Engineer: How does a nanobody grip a helix lying beside a strand edge, where nonpolar side chains need covering and backbone groups need hydrogen-bond partners? That is our site on tRNA 2-thiouridine synthesizing protein A from Kordiimonas.

The target sequence: MDDTDERFAAHLDVTGMLCPMPVLRTRRKLDDLSPGDMLLVEASDPAVVQDMPAFCSMAGHTLVMARVEGDKYLFEIRKGDADDA

The starting nanobody, numbered sequentially rather than by an antibody scheme: QVQLQESGGGLVQPGGSLTLSCAASGYTSSLFSMGWFRQAPGKENEGVAAIILRSDYTTYADSVKGRFTISRDNAKDTVYLRMNSLKPEDTAIYYCASSRAFRVDGGPPDYWGQGTQVTVSS

Modelled complex:
Amino acid sequence: MDDTDERFAAHLDVTGMLCPMPVLRTRRKLDDLSPGDMLLVEASDPAVVQDMPAFCSMAGHTLVMARVEGDKYLFEIRKGDADDA
Amino acid sequence: QVQLQESGGGLVQPGGSLTLSCAASGYTSSLFSMGWFRQAPGKENEGVAAIILRSDYTTYADSVKGRFTISRDNAKDTVYLRMNSLKPEDTAIYYCASSRAFRVDGGPPDYWGQGTQVTVSS
Repeated sequence: MDDTDERFAAHLDVTGMLCPMPVLRTRRKLDDLSPGDMLLVEASDPAVVQDMPAFCSMAGHTLVMARVEGDKYLFEIRKGDADDA
Repeated sequence: QVQLQESGGGLVQPGGSLTLSCAASGYTSSLFSMGWFRQAPGKENEGVAAIILRSDYTTYADSVKGRFTISRDNAKDTVYLRMNSLKPEDTAIYYCASSRAFRVDGGPPDYWGQGTQVTVSS
């Protein structure tokens, strides 16, 4: 975890995990956060490119940023208000 | 190298509709997102809509929500911007843009198209 990056309430490293585990772990981590909190997720399974944005949309979270870095995918997710989902 | 080719611009009356298309070619496997920016005379360039290329995740500027819809056809490396209920303030040059990242709050895209003029006038 990069201590200089205070935007994130949590970091989740799910590299090495295959579908469906990256999304399931992301959902579980977000359950521990408060609305408005930011989560950084690192994953390696290419399926997350479709699955993570779909999860954010269905669960009412905001995908703030997504990108490829080397052989990893990075997602910045802001926990939404479940009442609006 | 990635090339972006817009089409579909033109002159339309207020309340009318247009659909813009943007076809990407070249090294398109490097792209993560595509979207549309616009620039009216004397105004700053602004993001209009964006989509993640392997998903249905989209974002819109507040000024166009409910009126514009971005969509994609990944088999053709093409995105579309369907613009309904057009207003004179939508008059601008519309630029297709693509990036190796998706950013909800914006950031410079990696590639730009040449632009297509949309004019909304009585």

Analyst: All structures and binding outcomes here are computed from modelled complexes, not measured.

Engineer: In the binder's CDR3, Phe102 rests against target Leu63 and pairs backbones with Ala66. Keep or toss p.Phe102Trp?

Analyst: Either; predicted binding is about the same, so Phe stays. Trp retains those contacts and adds Met65, but the pose shifts and binder Ile52 and Tyr57 leave target Pro53. Gains and losses may cancel.

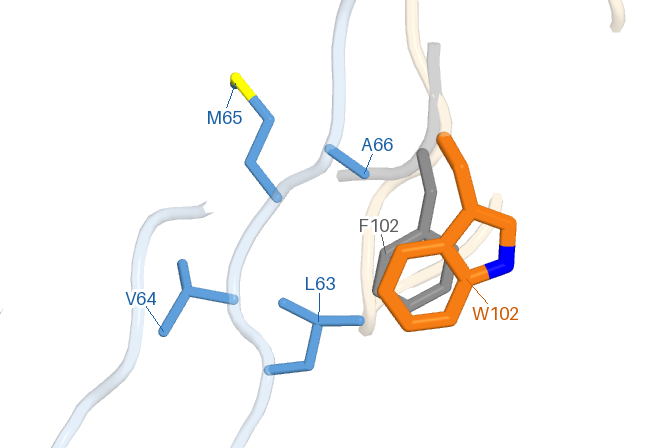
The p.Phe102Trp site beside target Leu63, Met65 and Ala66, with the old side chain gray, the new one orange and target residues blue. In every panel, a dashed line is a polar contact in that particular model; only those that persist from model to model count as bonds in the text.

Engineer: Binder Ser55, in CDR2, lies against the target helix at Pro53. Is p.Ser55Val enhancing, neutral or detrimental?

Analyst: Detrimental, by prediction, with no reliable pose. Losing the hydroxyl may be the cost.

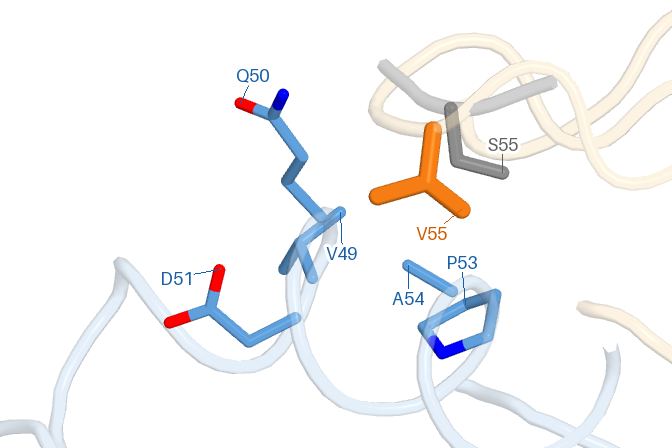
The p.Ser55Val variant laid onto the earlier pose, near target Val49, Gln50 and Pro53.

Engineer: Back to binder Phe102, on target Leu63 and Ala66. Your call on p.Phe102Ile?

Analyst: Cut; predicted binding worsens, and the docking becomes uncertain. A flat ring may fit this strand edge better than a branched aliphatic chain.

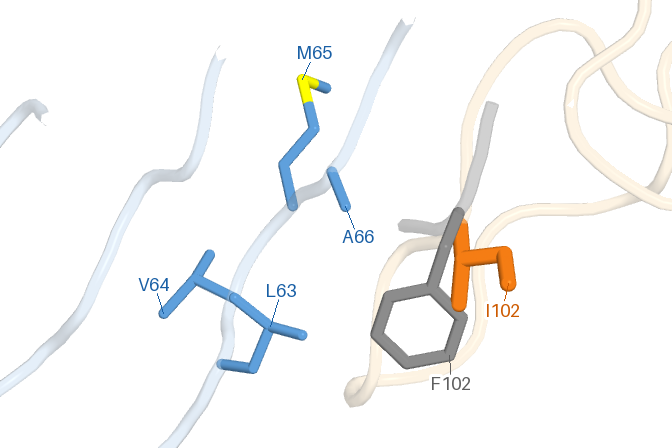
The p.Phe102Ile site with target Leu63 through Ala66.

Engineer: CDR2's Arg54 leans on target Val49. How does p.Arg54Gly change binding?

Analyst: It boosts predicted binding and becomes the running best. Gly only grazes Val49 and Gln50, while binder Ser55 settles against Gln50. Arginine's broad guanidinium group may be an awkward neighbor for this helix.

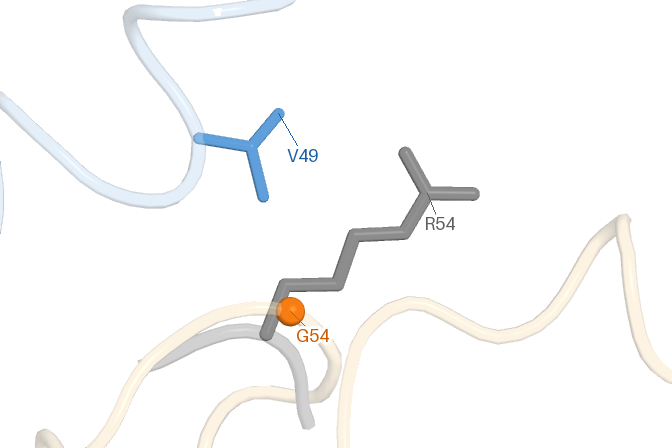
The p.Arg54Gly site beside target Val49.

Engineer: With binder Ser55 now on target Gln50, is p.Ser55Gly stronger than the running best?

Analyst: No, it is predicted to be far weaker, with no dependable placement. Removing the side chain and putting two glycines in a row could leave the loop too loose.

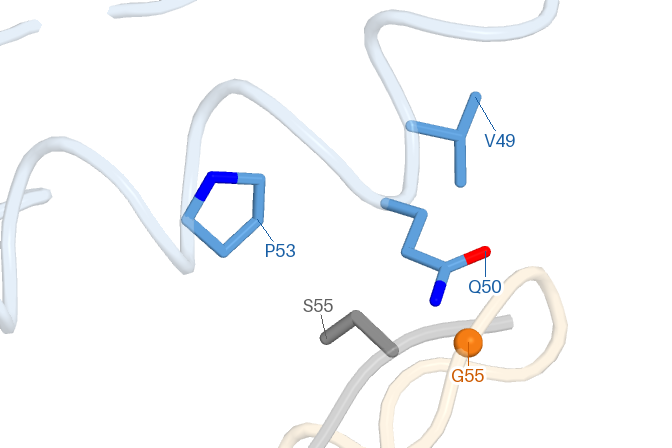
The p.Ser55Gly site near target Val49, Gln50 and Pro53.

Engineer: CDR3's Gly106 has no lasting contact with the target. Keep or toss p.Gly106Leu?

Analyst: Keep; predicted binding improves, and Leu106 joins Gly54 in the running best. Leu makes no stable contact either, but binder Arg100 gains a backbone hydrogen bond with target Val68. Meanwhile, binder Ser55 eases off Gln50 and Phe102 off Leu63. The effect looks indirect, perhaps because leucine restricts the loop's shape.

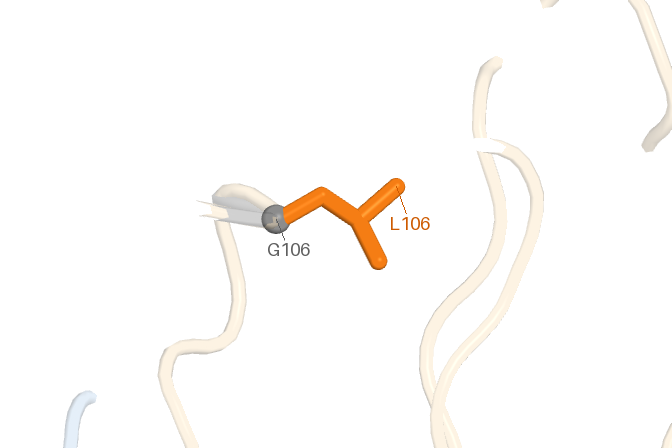
The p.Gly106Leu site, with no target residue close enough to draw.

Engineer: Phe32, in CDR1, covers target Val49, Ala66 and Val68. How would you classify p.Phe32Ser?

Analyst: Strongly detrimental in the prediction, which yields no convincing complex. A small polar side chain probably leaves that hydrophobic patch uncovered.

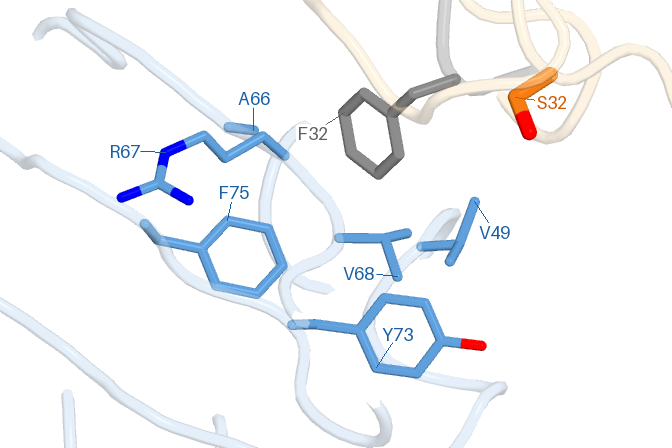
The p.Phe32Ser site facing target Val49, Ala66, Val68 and Tyr73.

Engineer: Binder Arg100 has that backbone bond to target Val68. Keep, cut or indifferent on p.Arg100Pro?

Analyst: Indifferent; predicted binding is flat, so Arg remains. The bond survives, and binder Phe32 picks up target Tyr73. Proline has no backbone NH to donate, so the bond presumably uses the binder's carbonyl, which either residue supplies.

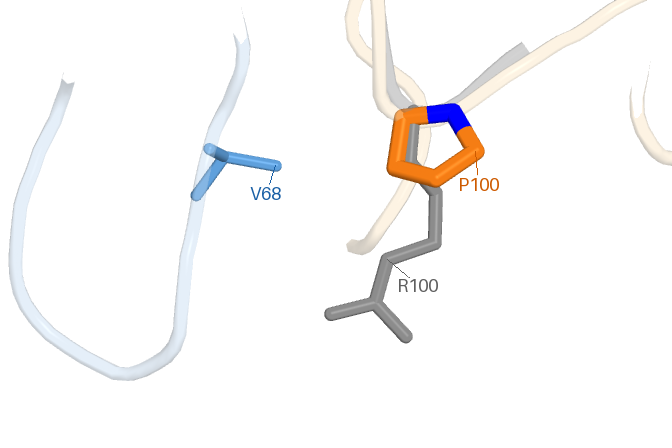
The p.Arg100Pro site next to target Val68.

Engineer: Binder Gly54 just brushes target Val49 and Gln50. What does p.Gly54Lys do?

Analyst: It leaves predicted binding essentially as is, and Gly stays. Lys lies against Val49 without evident benefit. Since a long cationic chain is tolerated, neither length nor charge alone explains arginine's poorer showing.

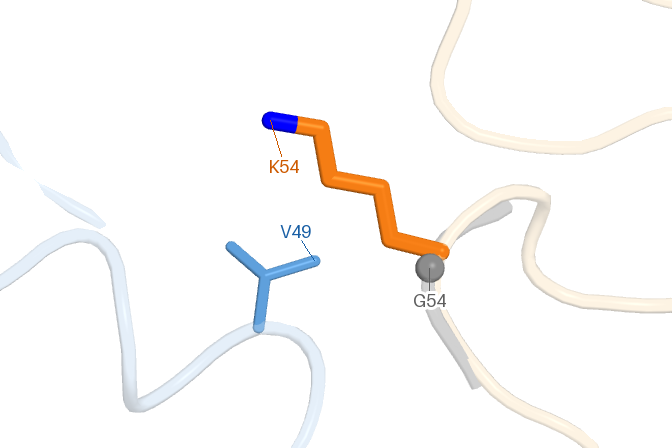
The p.Gly54Lys site beside target Val49.

Engineer: CDR2's Tyr57 contacts target Pro53 and Leu63 and hydrogen-bonds to the Leu63 backbone, while CDR3's Arg103 rests on Met65. Is p.Tyr57Glu/p.Arg103His a stronger binder?

Analyst: No, far weaker by prediction, and no trustworthy pose emerges. Glu would put a charge where a ring covers nonpolar surface, and His has less reach than Arg. Either substitution, or both, could be responsible.

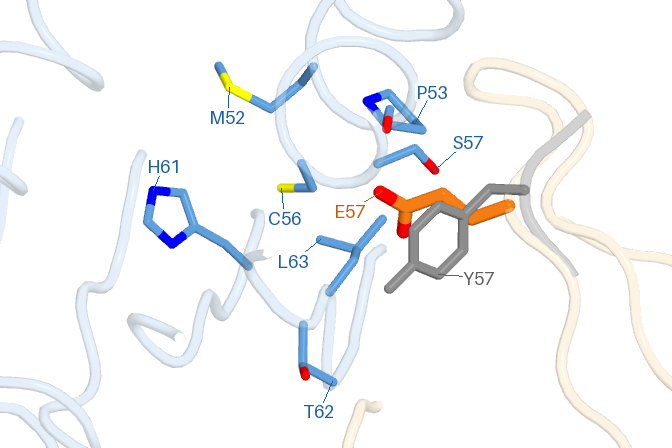
The p.Tyr57Glu substitution, with the variant laid onto the earlier pose, near target Pro53, Ser57 and Leu63.

Engineer: Take binder Phe32 again, over target Val49, Ala66 and Val68. Keep or toss p.Phe32His?

Analyst: Toss; predicted binding falls sharply and the placement is unresolved. His is aromatic but polar, which suggests that this patch needs hydrophobicity more than a ring.

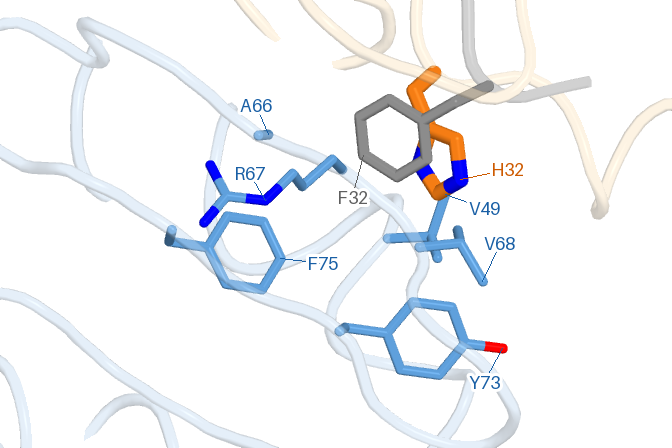
The p.Phe32His site facing target Val49, Ala66, Val68 and Tyr73.

Engineer: Binder Ser55 now only skims target Val49, Gln50 and Pro53. Which class does p.Ser55Ile fall into?

Analyst: Detrimental, with a large predicted loss and no credible pose. Like Val, Ile lacks a hydroxyl, and its bulk may crowd the helix.

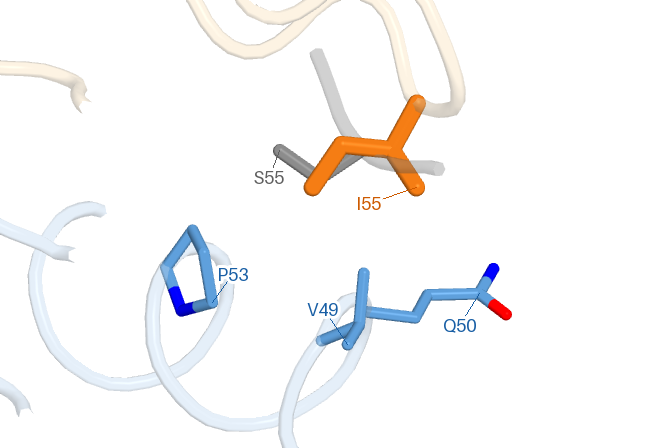
The p.Ser55Ile site near target Val49, Gln50 and Pro53.

Engineer: What is your call on p.Phe32Leu, replacing the binder ring on target Val49, Ala66 and Val68?

Analyst: Keep; predicted binding improves, making this candidate the running best. Leu holds Val49 and Ala66 and trades Val68 for Arg67. It stays nonpolar, and its smaller shape may nestle better between helix and strand.

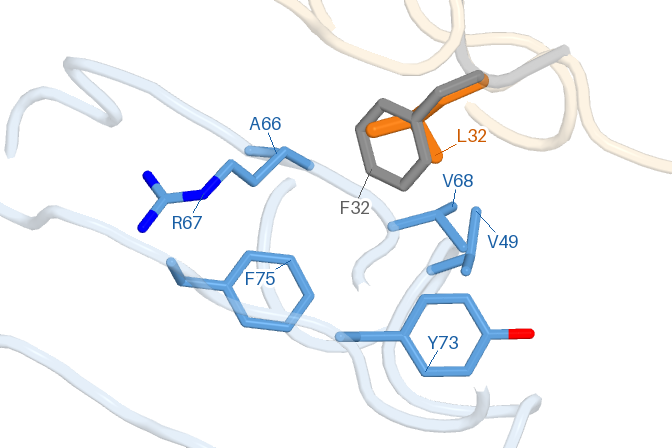
The p.Phe32Leu site with target Val49, Ala66, Arg67 and Val68.

Engineer: CDR1's Ser30 sits at the fringe of target Val68. How does p.Ser30Thr affect binding?

Analyst: Predicted binding hardly moves, so Ser is retained. Thr finds no persistent contact, and its extra methyl probably lies outside the interface.

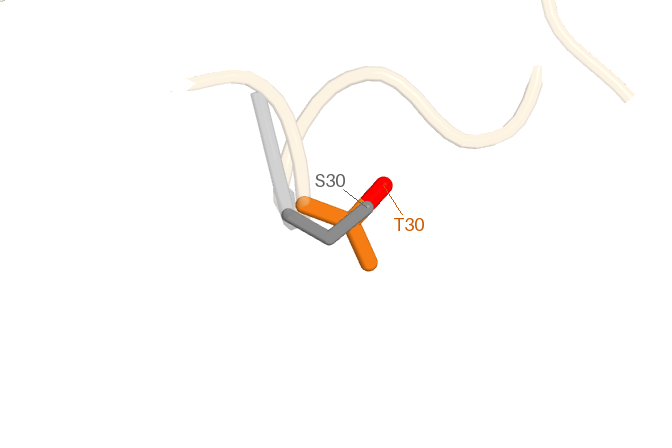
The p.Ser30Thr site, with no target residue within drawing range.

Engineer: Binder Phe102 now holds the target only by its backbone bond to Ala66. In this setting, does p.Phe102Ile beat the running best?

Analyst: No, it is predicted to be much weaker, again without a settled pose. The contacts don't explain this, since Ile could make the same bond. The ring may support CDR3's own shape.

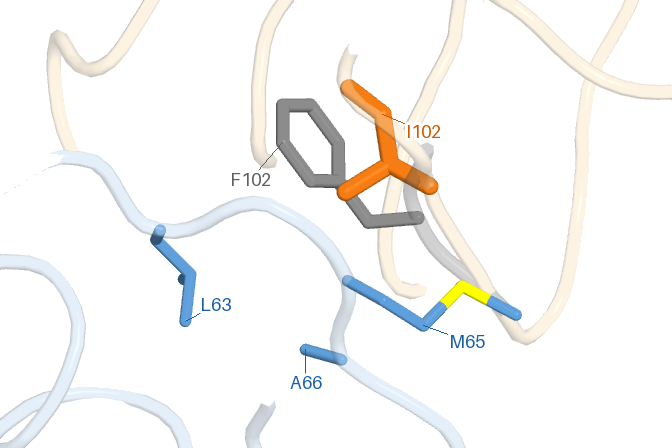
The p.Phe102Ile site in this later design, near target Leu63, Met65 and Ala66.

Engineer: Binder Leu32 touches target Val49, Ala66 and Arg67, and binder Ser55 still skims Val49, Gln50 and Pro53. Keep or toss p.Leu32Ile/p.Ser55Thr?

Analyst: Keep; predicted binding improves, and both carry forward. Ile32 meets Val49, Val68 and Tyr73, while Thr55 sits against Gln50 and Pro53. Ile preserves hydrophobicity, and Thr adds a methyl while keeping the hydroxyl that Val lacks. Both are plausible gains, but neither substitution is tested alone.

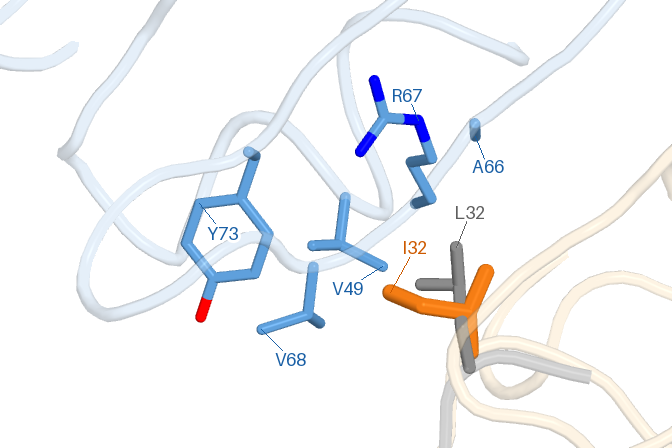
The p.Leu32Ile substitution among target Val49, Ala66, Val68 and Tyr73.

Engineer: Which design comes out best overall?

Analyst: That candidate, which carries p.Phe32Ile/p.Arg54Gly/p.Ser55Thr/p.Gly106Leu relative to the start. Its modelled interface is confident, and its predicted binding is far better than the starting nanobody's.

Its sequence: QVQLQESGGGLVQPGGSLTLSCAASGYTSSLISMGWFRQAPGKENEGVAAIILGTDYTTYADSVKGRFTISRDNAKDTVYLRMNSLKPEDTAIYYCASSRAFRVDLGPPDYWGQGTQVTVSS

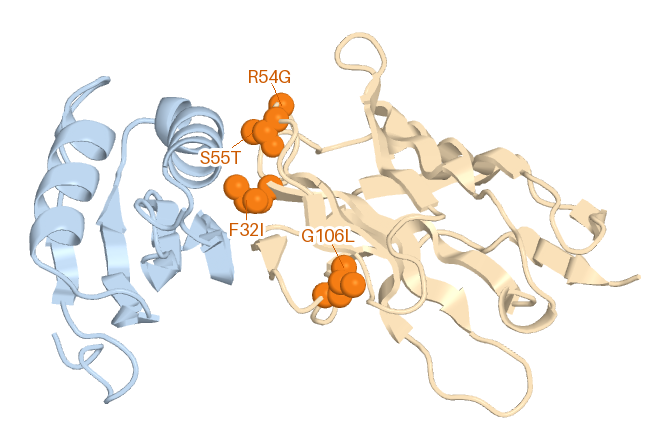
The whole final complex, with the target pale blue, the binder pale orange and side chains that differ from the start as orange spheres.

Engineer: So what does this target want from a binder?

Analyst: The predictions favor backbone pairing along the strand edge, with nonpolar cover beside it. Binder Arg100, Phe102 and Val104 hydrogen-bond to target Val68, Ala66 and Val64 respectively, while Ala101 and Arg103 lie on Arg67 and Met65. Position 102 does best with an aromatic side chain, and Leu is preferred to Gly at 106, apparently indirectly.

Binder position 32 favors an aliphatic side chain, Leu or Ile, on the patch around target Val49. Against the helix, binder Ile52 and Tyr57 cover target Pro53, and Tyr57 also bonds to the Leu63 backbone. Position 55 seems to want a small hydroxyl-bearing residue, although no hydrogen bond to the target explains why. Gly or Lys serves at 54.

The predictions argue against polar residues at binder position 32, Arg at 54, Gly, Val or Ile at 55, Ile at 102, and the combination of Glu57 with His103.